# Fitting a small helical binder to RuvA, one edit at a time

The target is RuvA, a subunit of the Holliday junction branch migration complex, here from the Parcubacteria group; the sequence used may be one domain of the full protein. RuvA is best known for holding four-way DNA junctions while its partner RuvB drives their movement. The binder is a minibinder of 82 residues. Both the structures and the changes in binding described here were computed, not measured, and whether any of these designs binds in reality is unknown.

Target, RuvA: MISHLEGKILDKNEKFFVIDVGGIGYKVFSHSGILAKIPNIGQTVKIWTHLYVREDAMDLYGFLNQEELDFFEMLISISGIGPRSALGILEVAPVSGLKQAIVSEDETFFTKVSGIGRKTAGQNGGFGKGRKI

Binder, starting design: MSAEKARRMRKMLIRVLKEKAGLTEEQAREFIEAIESMPDDKIKRLYEVLKDGAENGSLEEAIGIFKLALRVYREEKAKAQQ

Predicted complex (target, then binder):
Amino acid sequence: MISHLEGKILDKNEKFFVIDVGGIGYKVFSHSGILAKIPNIGQTVKIWTHLYVREDAMDLYGFLNQEELDFFEMLISISGIGPRSALGILEVAPVSGLKQAIVSEDETFFTKVSGIGRKTAGQNGGFGKGRKI
Amino acid sequence: MSAEKARRMRKMLIRVLKEKAGLTEEQAREFIEAIESMPDDKIKRLYEVLKDGAENGSLEEAIGIFKLALRVYREEKAKAQQ
């Protein structure tokens, strides 16, 4: 739905920032590493987003590059992993390291996460929401 | 977050590593060292991952992500010290 926003920073705090796009203020949640890199109020930024929709909420999650957005989306596709947990993981470990660890065949991770096959991640596409990273 | 809450969170994470993570004693020690040295805000994040997994019936998946995050954190910290 909404995957990218470009606009001026109106506000920011420890949990989110607000970006003005054509007179519309979007509240965008991010982890602390991203929030530290968001420019000062009044400056323009480009943000990759995921719109998370639940029965009682619509929340935007934002990232400075598409690689981190894509990995976030892969994480939330795992049963029991929601957006808050996915942001927490990305705050603890960088995407580059996480992708490298998955590619180097951590069998424990593949076996326990969304049924991704032990030998190859794409060997059985029927493991639900698993995606090539 | 208070120092007392952070200590309790570390104890819970260490218990999970020892009892449910399927690790050798040596592997568990290495991860325990990471937990003890990790900043409190990151500890809280890992604790929340396990708590959410347990509440949603997905604890095994949460433990897998937890172990992966710890491994990557240790490796990145080791690279920064080189």
């Amino acid at each position: 739905m909404i995957s990218h926003l470009e606009g001026k920073i109106l506000d920011k705090n420890e949990k989110f920032f607000v970006i003005d796009v054509g007179g519309i203020g979007y509240k965008v949640f991010s982890h602390s590493g991203i929030l530290a890199k968001i420019p000062n109020i009044g400056q323009t930024v480009k943000i990759w987003t995921h719109l998370y929709v639940r029965e009682d909420a619509m929340d935007l999650y934002g990232f400075l590059n598409q690689e981190e957005l894509d990995f976030f989306e892969m994480l939330i596709s795992i049963s029991g992993i929601g957006p808050r947990s996915a942001l927490g993981i990305l705050e603890v470990a960088p995407v580059s390291g996480l992708k490298q660890a998955i590619v180097s065949e951590d069998e424990t991770f593949f076996t326990k996460v969304s049924g991704i096959g032990r030998k190859t991640a794409g060997q059985n596409g029927g493991f639900g929401k698993g995606r090539k990273i | 977050m208070s120092a007392e809450k952070a200590r309790r969170m570390r104890k819970m994470l260490i218990r999970v590593l020892k009892e449910k993570a399927g690790l050798t004693e040596e592997q568990a020690r290495e991860f325990i060292e990471a937990i003890e040295s990790m900043p409190d805000d990151k500890i809280k994040r890992l604790y929340e991952v396990l708590k959410d997994g347990a509440e949603n019936g997905s604890l095994e998946e949460a433990i897998g992500i937890f172990k992966l995050a710890l491994r990557v954190y240790r490796e990145e910290k080791a690279k920064a010290q080189q």

The binder sits across a site built from several short helices and the loops between them. One part is a loop running from Ile78 to Gly82 of the target, followed by a helix that carries Ser85, Gly88, Ile89, Glu91 and Val92. Another is a greasy patch around Ala93, Pro94, Gly97, Leu98 and Ala101, with Phe109 nearby. The site therefore mixes exposed backbone, a few polar or charged groups and a good deal of nonpolar surface.

Two binder helices do most of the work. On helix 3, the binder's Lys42 hydrogen-bonds to the backbone of the target's Glu91, Arg45 forms a salt bridge with that same glutamate, and Leu46 and Val49 cover Val92, Ile89 and Ser85. On helix 4, the binder's Ile65, Leu68, Ala69, Val72 and Tyr73 lie against the nonpolar surface. Each variant below carried one edit, made on the best design so far.

1. The first edit put glutamate in place of Asp52, on helix 3 of the binder. The predicted effect on binding, judged against the starting design, was an improvement. Asp52 had made a hydrogen bond to the target's Ser85. Glu52 kept that bond and added another, to the backbone of Gly82. Both side chains are acidic, but glutamate is longer, which probably let it serve both partners. The edit was carried forward, making this the best design so far.

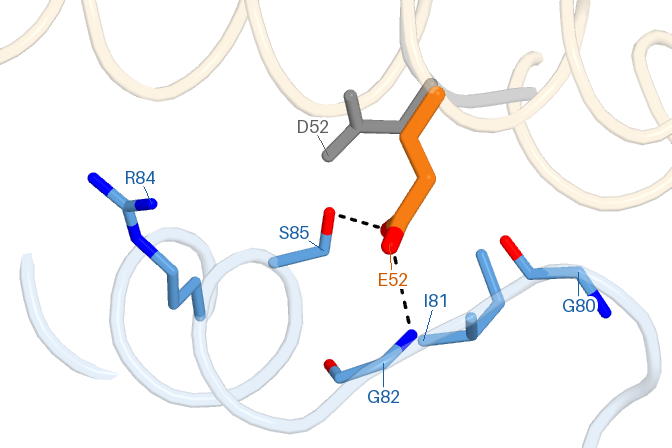
Glutamate (orange) in place of the binder's Asp52 (gray), with Gly80, Ile81, Gly82, Arg84 and Ser85 of the target in blue. Throughout, dashed lines are the polar contacts of just the one model drawn; some don't hold up in repeat predictions, and the text doesn't count them.

2. The next edit placed lysine in place of Glu61, on helix 4. The complex between the target and this variant was predicted to bind less tightly than the best design so far. Glu61 had rested against the target's Ile78; Lys61 still did, and also reached Val113. Elsewhere, the binder's Ser58 lost a hydrogen bond to Ser79. That loss may have contributed, but the contacts do not settle the matter. The edit was dropped.

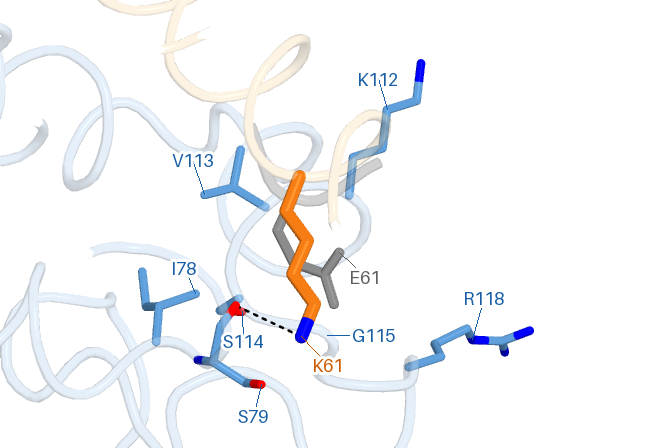
Lysine in place of the binder's Glu61, near Ile78, Ser79, Lys112, Val113, Ser114, Gly115 and Arg118 of the target.

3. Attention returned to helix 3, with lysine in place of Glu52. Once this edit was made, the modelled interaction with the target was severely undermined. Glu52 had been hydrogen-bonded to Ser85 and to the backbone of Gly82, and the model could not place the lysine variant reliably enough to say what replaced those bonds. Lysine swaps a negative charge for a positive one, and that reversal is a likely reason for the loss. Glu52 stayed.

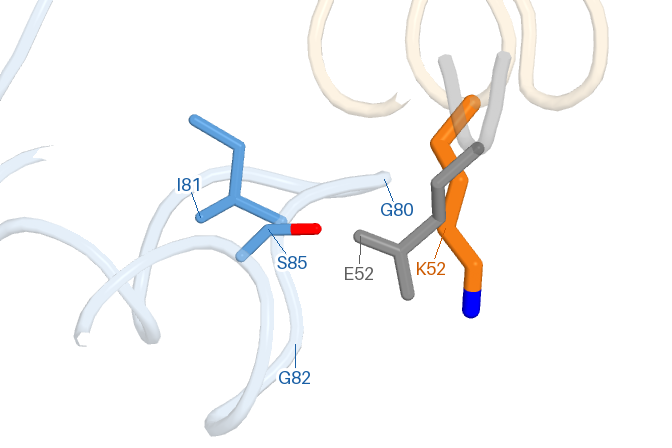
Lysine in place of the binder's Glu52, with Gly80, Ile81, Gly82 and Ser85 of the target.

4. This variant had isoleucine in place of Val72, in the middle of the helix 4 contact surface. The predicted effect on binding was a large reduction against the best design so far. Val72 had lain against Ala93, Pro94, Gly97 and Leu98 of the target, and no dependable arrangement emerged for the isoleucine variant. Isoleucine is just as nonpolar as valine but larger, so crowding is a plausible explanation. Val72 was kept.

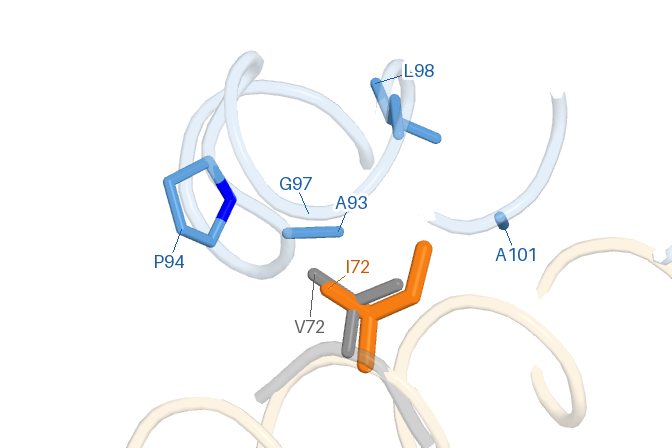
Isoleucine in place of the binder's Val72, with Ala93, Pro94, Gly97, Leu98 and Ala101 of the target.

5. On helix 3, aspartate took the place of Glu48. The complex between the target and this variant was predicted to bind as tightly as the best design so far. Glu48 had only a marginal contact with the target's Ser85, and Asp48 had the same. The edit kept the negative charge and shortened the side chain at a place where little depended on its length. With no gain to justify it, the edit was not carried forward.

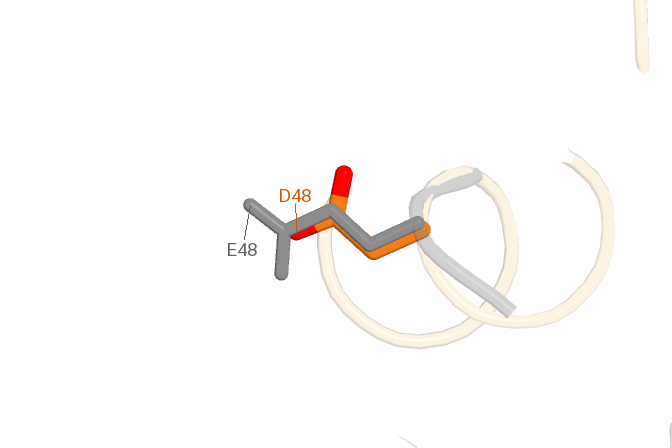
Aspartate in place of the binder's Glu48, with no target residue close enough to be drawn.

6. The sixth variant carried tyrosine in place of Gly53, near the end of helix 3. Once this edit was made, the interaction with the target was predicted to be severely undermined. Gly53 has no side chain and just grazed Gly80 in the target's loop. The model gave no trustworthy position for the tyrosine variant. A large aromatic ring probably needs more space than this close approach allows. The glycine was retained.

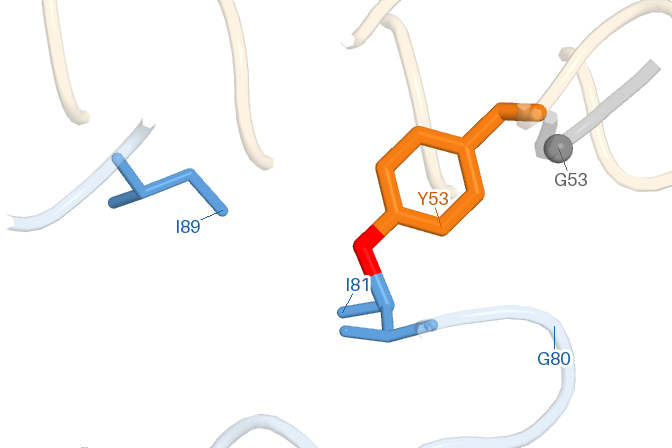
Tyrosine in place of the binder's Gly53, with Gly80, Ile81 and Ile89 of the target.

7. The same position was then given isoleucine in place of Gly53. The effect on binding was predicted to be a large reduction compared with the best design so far. Again the starting point was a slight touch on the target's Gly80, and again the variant's placement was too uncertain to interpret. Isoleucine is smaller than tyrosine and not aromatic, so added bulk, which the two edits share, is the likelier problem. Gly53 remained in place.

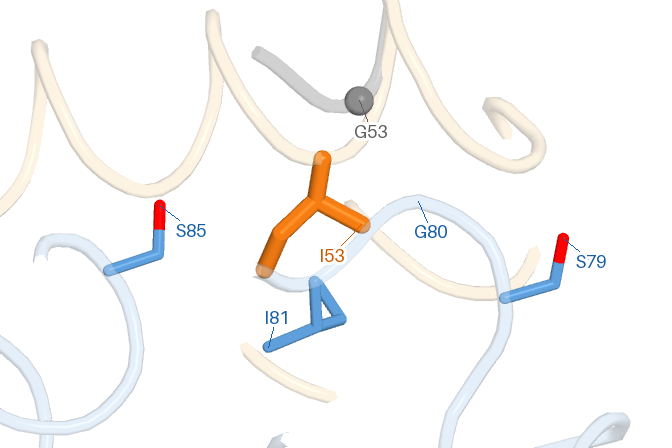
Isoleucine in place of the binder's Gly53, laid onto the earlier design's pose, with Ser79, Gly80, Ile81 and Ser85 of the target.

8. Further back along helix 3, phenylalanine was put in place of Leu46. The complex between the target and this variant was predicted to bind far less tightly than the best design so far. Leu46 had covered the target's Val92, a compact nonpolar contact. No reliable pose was found with phenylalanine there. Both residues are nonpolar, so the larger aromatic ring, rather than any loss of greasiness, may be what failed to fit. Leu46 was kept.

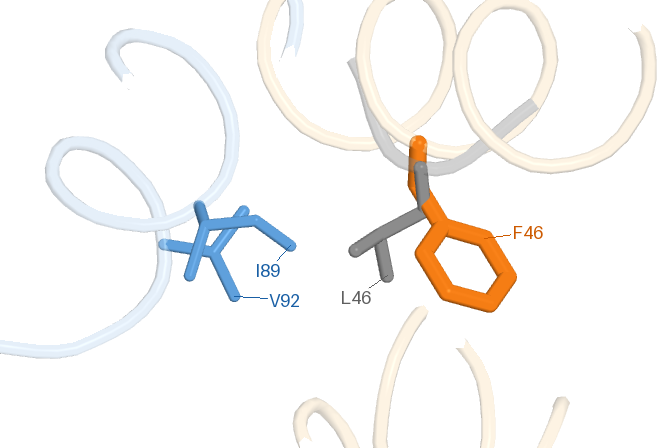
Phenylalanine in place of the binder's Leu46, laid onto the earlier design's pose, with Ile89 and Val92 of the target.

9. Position 61 came up again, this time with aspartate in place of Glu61. Once this edit was made, the interaction with the target was predicted to be preserved as in the best design so far. Asp61 held the contact with the target's Ile78 and added a salt bridge with Lys112. Opposite charges should attract, yet the new pairing brought no predicted gain, and the contacts do not show why. The edit was not adopted.

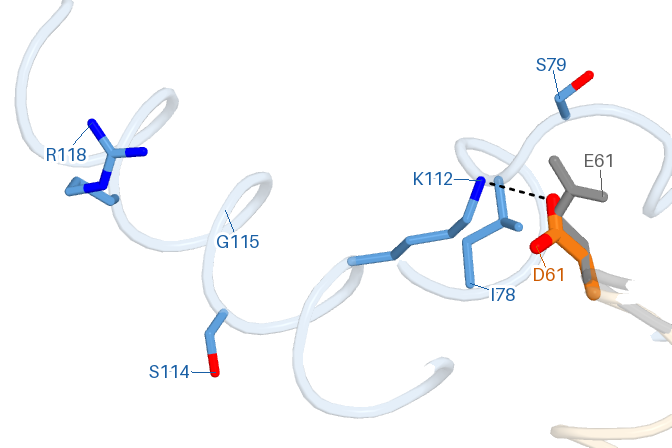
Aspartate in place of the binder's Glu61, with Ile78, Ser79, Lys112, Ser114, Gly115 and Arg118 of the target.

10. The next variant had aspartate in place of Ala69, on the face of helix 4 that meets the target. The predicted effect on binding was a large reduction against the best design so far. Ala69 had rested against the target's Ile89. With aspartate, the model no longer settled on a believable complex. Putting a charged group against a nonpolar side chain is unfavorable in general, and probably was here. Ala69 stayed.

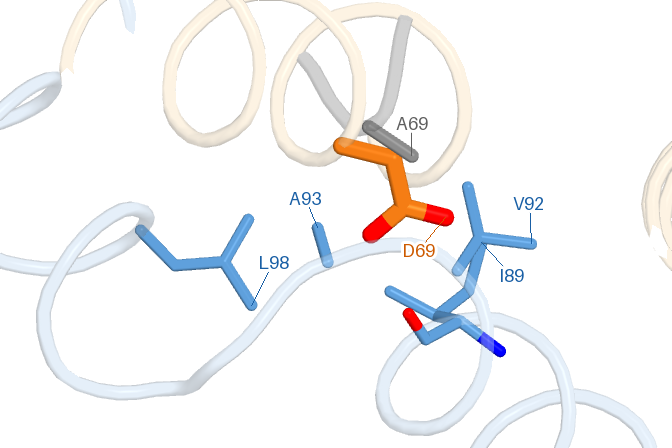
Aspartate in place of the binder's Ala69, laid onto the earlier design's pose, with Ile89, Val92, Ala93 and Leu98 of the target.

11. Position 52 was tested once more, with threonine in place of Glu52. The complex between the target and this variant was predicted to bind far less tightly than the best design so far. Here the new contacts could be read: the hydrogen bonds to Ser85 and the backbone of Gly82 were gone, leaving Thr52 with faint touches on Gly80 and Ser85. The binder's Ser58 also lost its bond to Ser79. Threonine is polar but shorter and uncharged, so it was probably a poor substitute. Glu52 was retained.

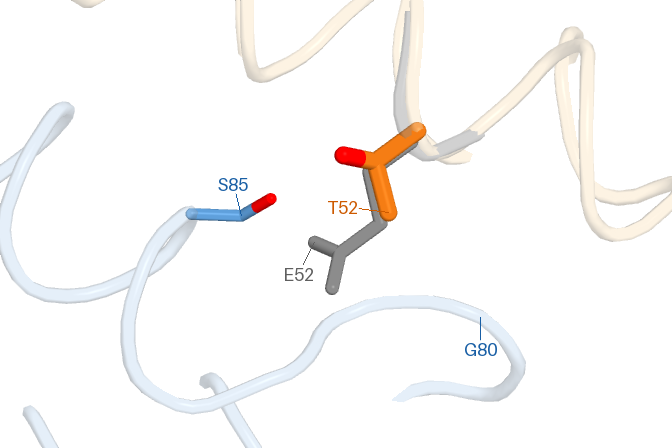
Threonine in place of the binder's Glu52, with the old binder laid onto the new pose beside Gly80 and Ser85 of the target.

12. Leucine was next placed in place of Ala69. Once this edit was made, the predicted interaction with the target was severely undermined. The original alanine had made a small nonpolar contact with the target's Ile89, and the leucine variant had no pose that could be relied on. Leucine suits a greasy surface in principle, but it is considerably larger than alanine, so a lack of room is the likelier reason. The alanine was kept.

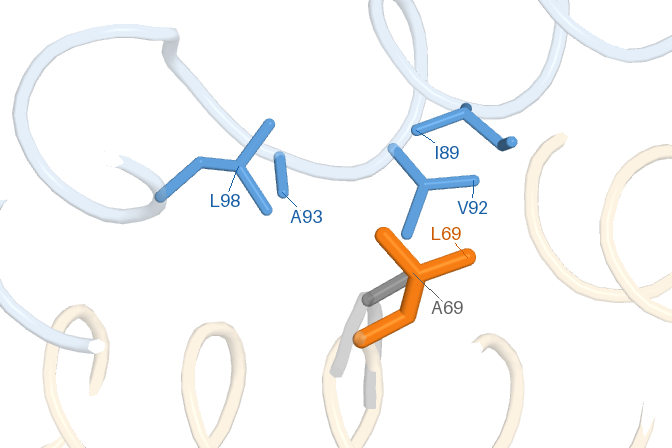
Leucine in place of the binder's Ala69, with Ile89, Val92, Ala93 and Leu98 of the target.

13. This variant put arginine in place of Glu52. The effect on binding was predicted to be a large reduction against the best design so far. As with the other edits here, the starting contacts were the hydrogen bonds to Ser85 and the backbone of Gly82. The arginine variant could not be positioned with any confidence. Arginine is long, so reach alone is evidently not enough in the model; its positive charge is the more likely fault. Glu52 remained.

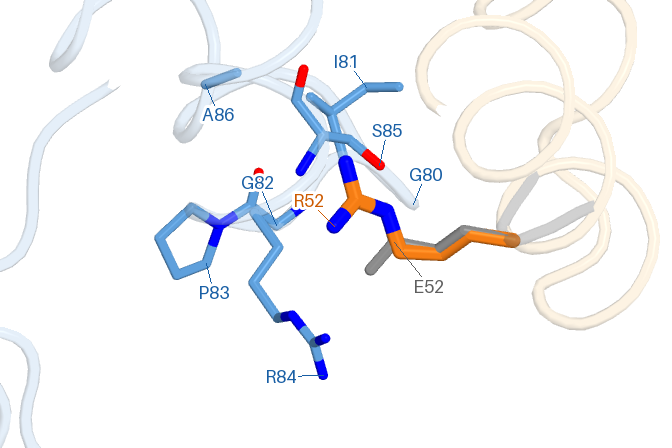
Arginine in place of the binder's Glu52, laid onto the earlier design's pose, with Gly80, Ile81, Gly82, Pro83, Arg84, Ser85 and Ala86 of the target.

14. On helix 4, asparagine went in place of Leu68. The complex between the target and this variant was predicted to bind far less tightly than the best design so far. Leu68 had pressed against the target's Leu98, one nonpolar side chain against another. The model offered no firm placement once asparagine was there. Asparagine is polar and would be expected to give up much of that nonpolar contact. Leu68 was retained.

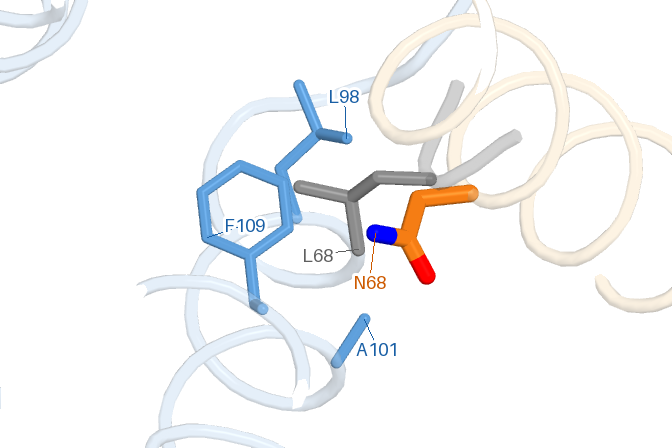
Asparagine in place of the binder's Leu68, with Leu98, Ala101 and Phe109 of the target.

15. Position 72 was revisited with alanine in place of Val72. Once this edit was made, the interaction with the target was predicted to be strengthened. Ala72 kept the contacts with Gly97 and Leu98 but gave up those with Ala93 and Pro94. The binder's Lys42 moved its hydrogen bond from the backbone of Glu91 to that of Val92, and Ser58 lost its bond to Ser79. A smaller nonpolar side chain may simply fit this surface better. The edit was carried forward, so the best design so far now had both Glu52 and Ala72.

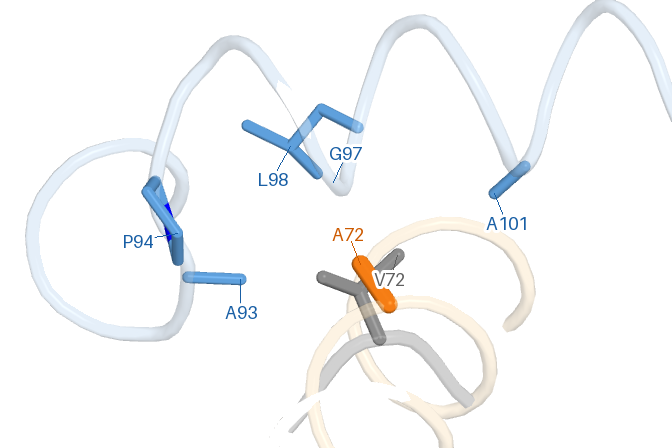
Alanine in place of the binder's Val72, with Ala93, Pro94, Gly97, Leu98 and Ala101 of the target.

16. Lysine in place of Glu61 was tried again, now alongside Ala72. The predicted effect on binding was neutral against the best design so far. Both Glu61 and Lys61 lay against the target's Ile78, while Ser58 lost a hydrogen bond to the backbone of Ser79. The same edit had been predicted to weaken the earlier design, so its cost seems to depend on the surrounding sequence. The contacts do not explain the difference. Glu61 stayed.

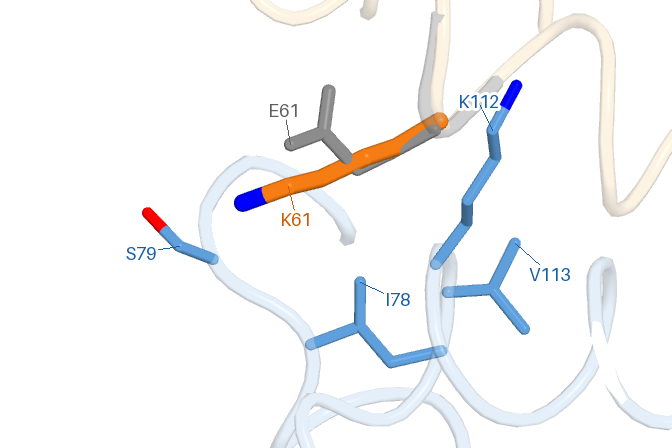
Lysine in place of the binder's Glu61 in the design carrying Ala72, with Ile78, Ser79, Lys112 and Val113 of the target.

17. Near the far end of helix 4, arginine was put in place of Lys77. The complex between the target and this variant was predicted to bind as tightly as the best design so far. Neither the lysine nor the arginine had a lasting contact with the target. Both are long and positively charged, so the edit changed little in character, at a position that seems to lie outside the working interface. It was not carried forward.

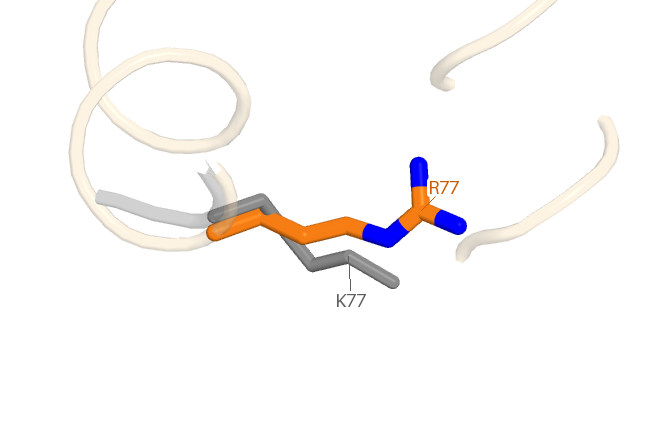
Arginine in place of the binder's Lys77, with no target residue close enough to be drawn.

18. The last variant had histidine in place of Arg71, also on helix 4. Once this edit was made, the interaction with the target was predicted to be preserved as in the best design so far. Arg71 had touched Ala101 and formed a salt bridge with the target's Glu105. His71 kept only the contact with Ala101. Elsewhere, the binder's Glu61 gained a contact with Ile81 and Ser58 lost its bond to the backbone of Ser79. The salt bridge therefore seems to add little in the model. Arg71 was kept.

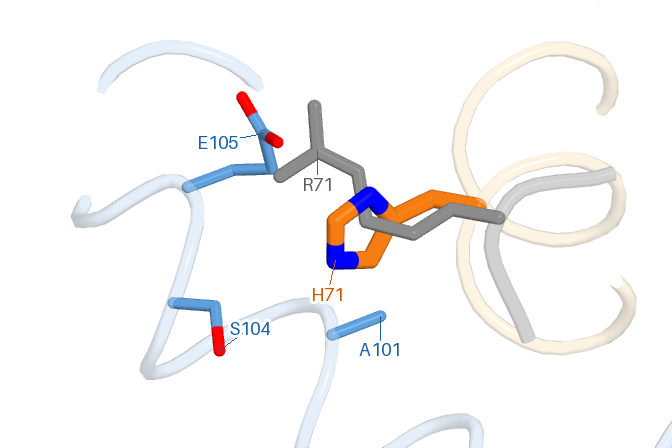
Histidine in place of the binder's Arg71, with Ala101, Ser104 and Glu105 of the target.

The overall best was the design with glutamate at position 52 and alanine at position 72. It was predicted to bind far more tightly than the starting design, and its modelled interface was confident.

Binder, final design: MSAEKARRMRKMLIRVLKEKAGLTEEQAREFIEAIESMPDDKIKRLYEVLKEGAENGSLEEAIGIFKLALRAYREEKAKAQQ

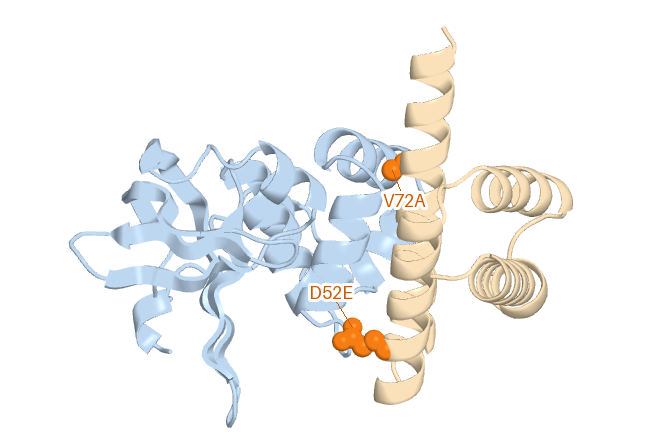
The whole final complex, with the target in pale blue, the binder in pale orange, and the edited side chains Glu52 and Ala72 as orange spheres.

What does this target want from a binder? At position 52, the predictions favor a long acidic side chain that can hydrogen-bond to both Ser85 and the backbone of Gly82 on the target. Aspartate was acceptable but weaker; threonine, lysine and arginine were all far worse than glutamate. Length and negative charge appear to matter together.

Along helix 4, the predictions favor nonpolar side chains of carefully limited size. Position 72, facing Gly97 and Leu98, did best with alanine, less well with valine and badly with isoleucine. Position 69, against Ile89, favored alanine over both charged aspartate and bulky leucine. Position 68, against Leu98, favored leucine over polar asparagine. On helix 3, leucine at position 46 suited Val92 better than phenylalanine did, and position 53, close to Gly80, is best left as glycine. More greasy surface is not automatically better here.

Other positions look more forgiving. Edits at 48, 71 and 77 were neutral, and position 61 accepted aspartate, though its response to lysine varied with the design around it. New salt bridges at such places should not be assumed to help. Lys42, Arg45, Val49 and Ile65 also line the final interface, but none was edited, so their contacts are reasons for caution rather than proof of importance. In short, the predictions favor keeping Glu52, keeping the helix 4 contacts small and nonpolar, and avoiding positive charge at position 52 or added bulk where the two proteins meet closely.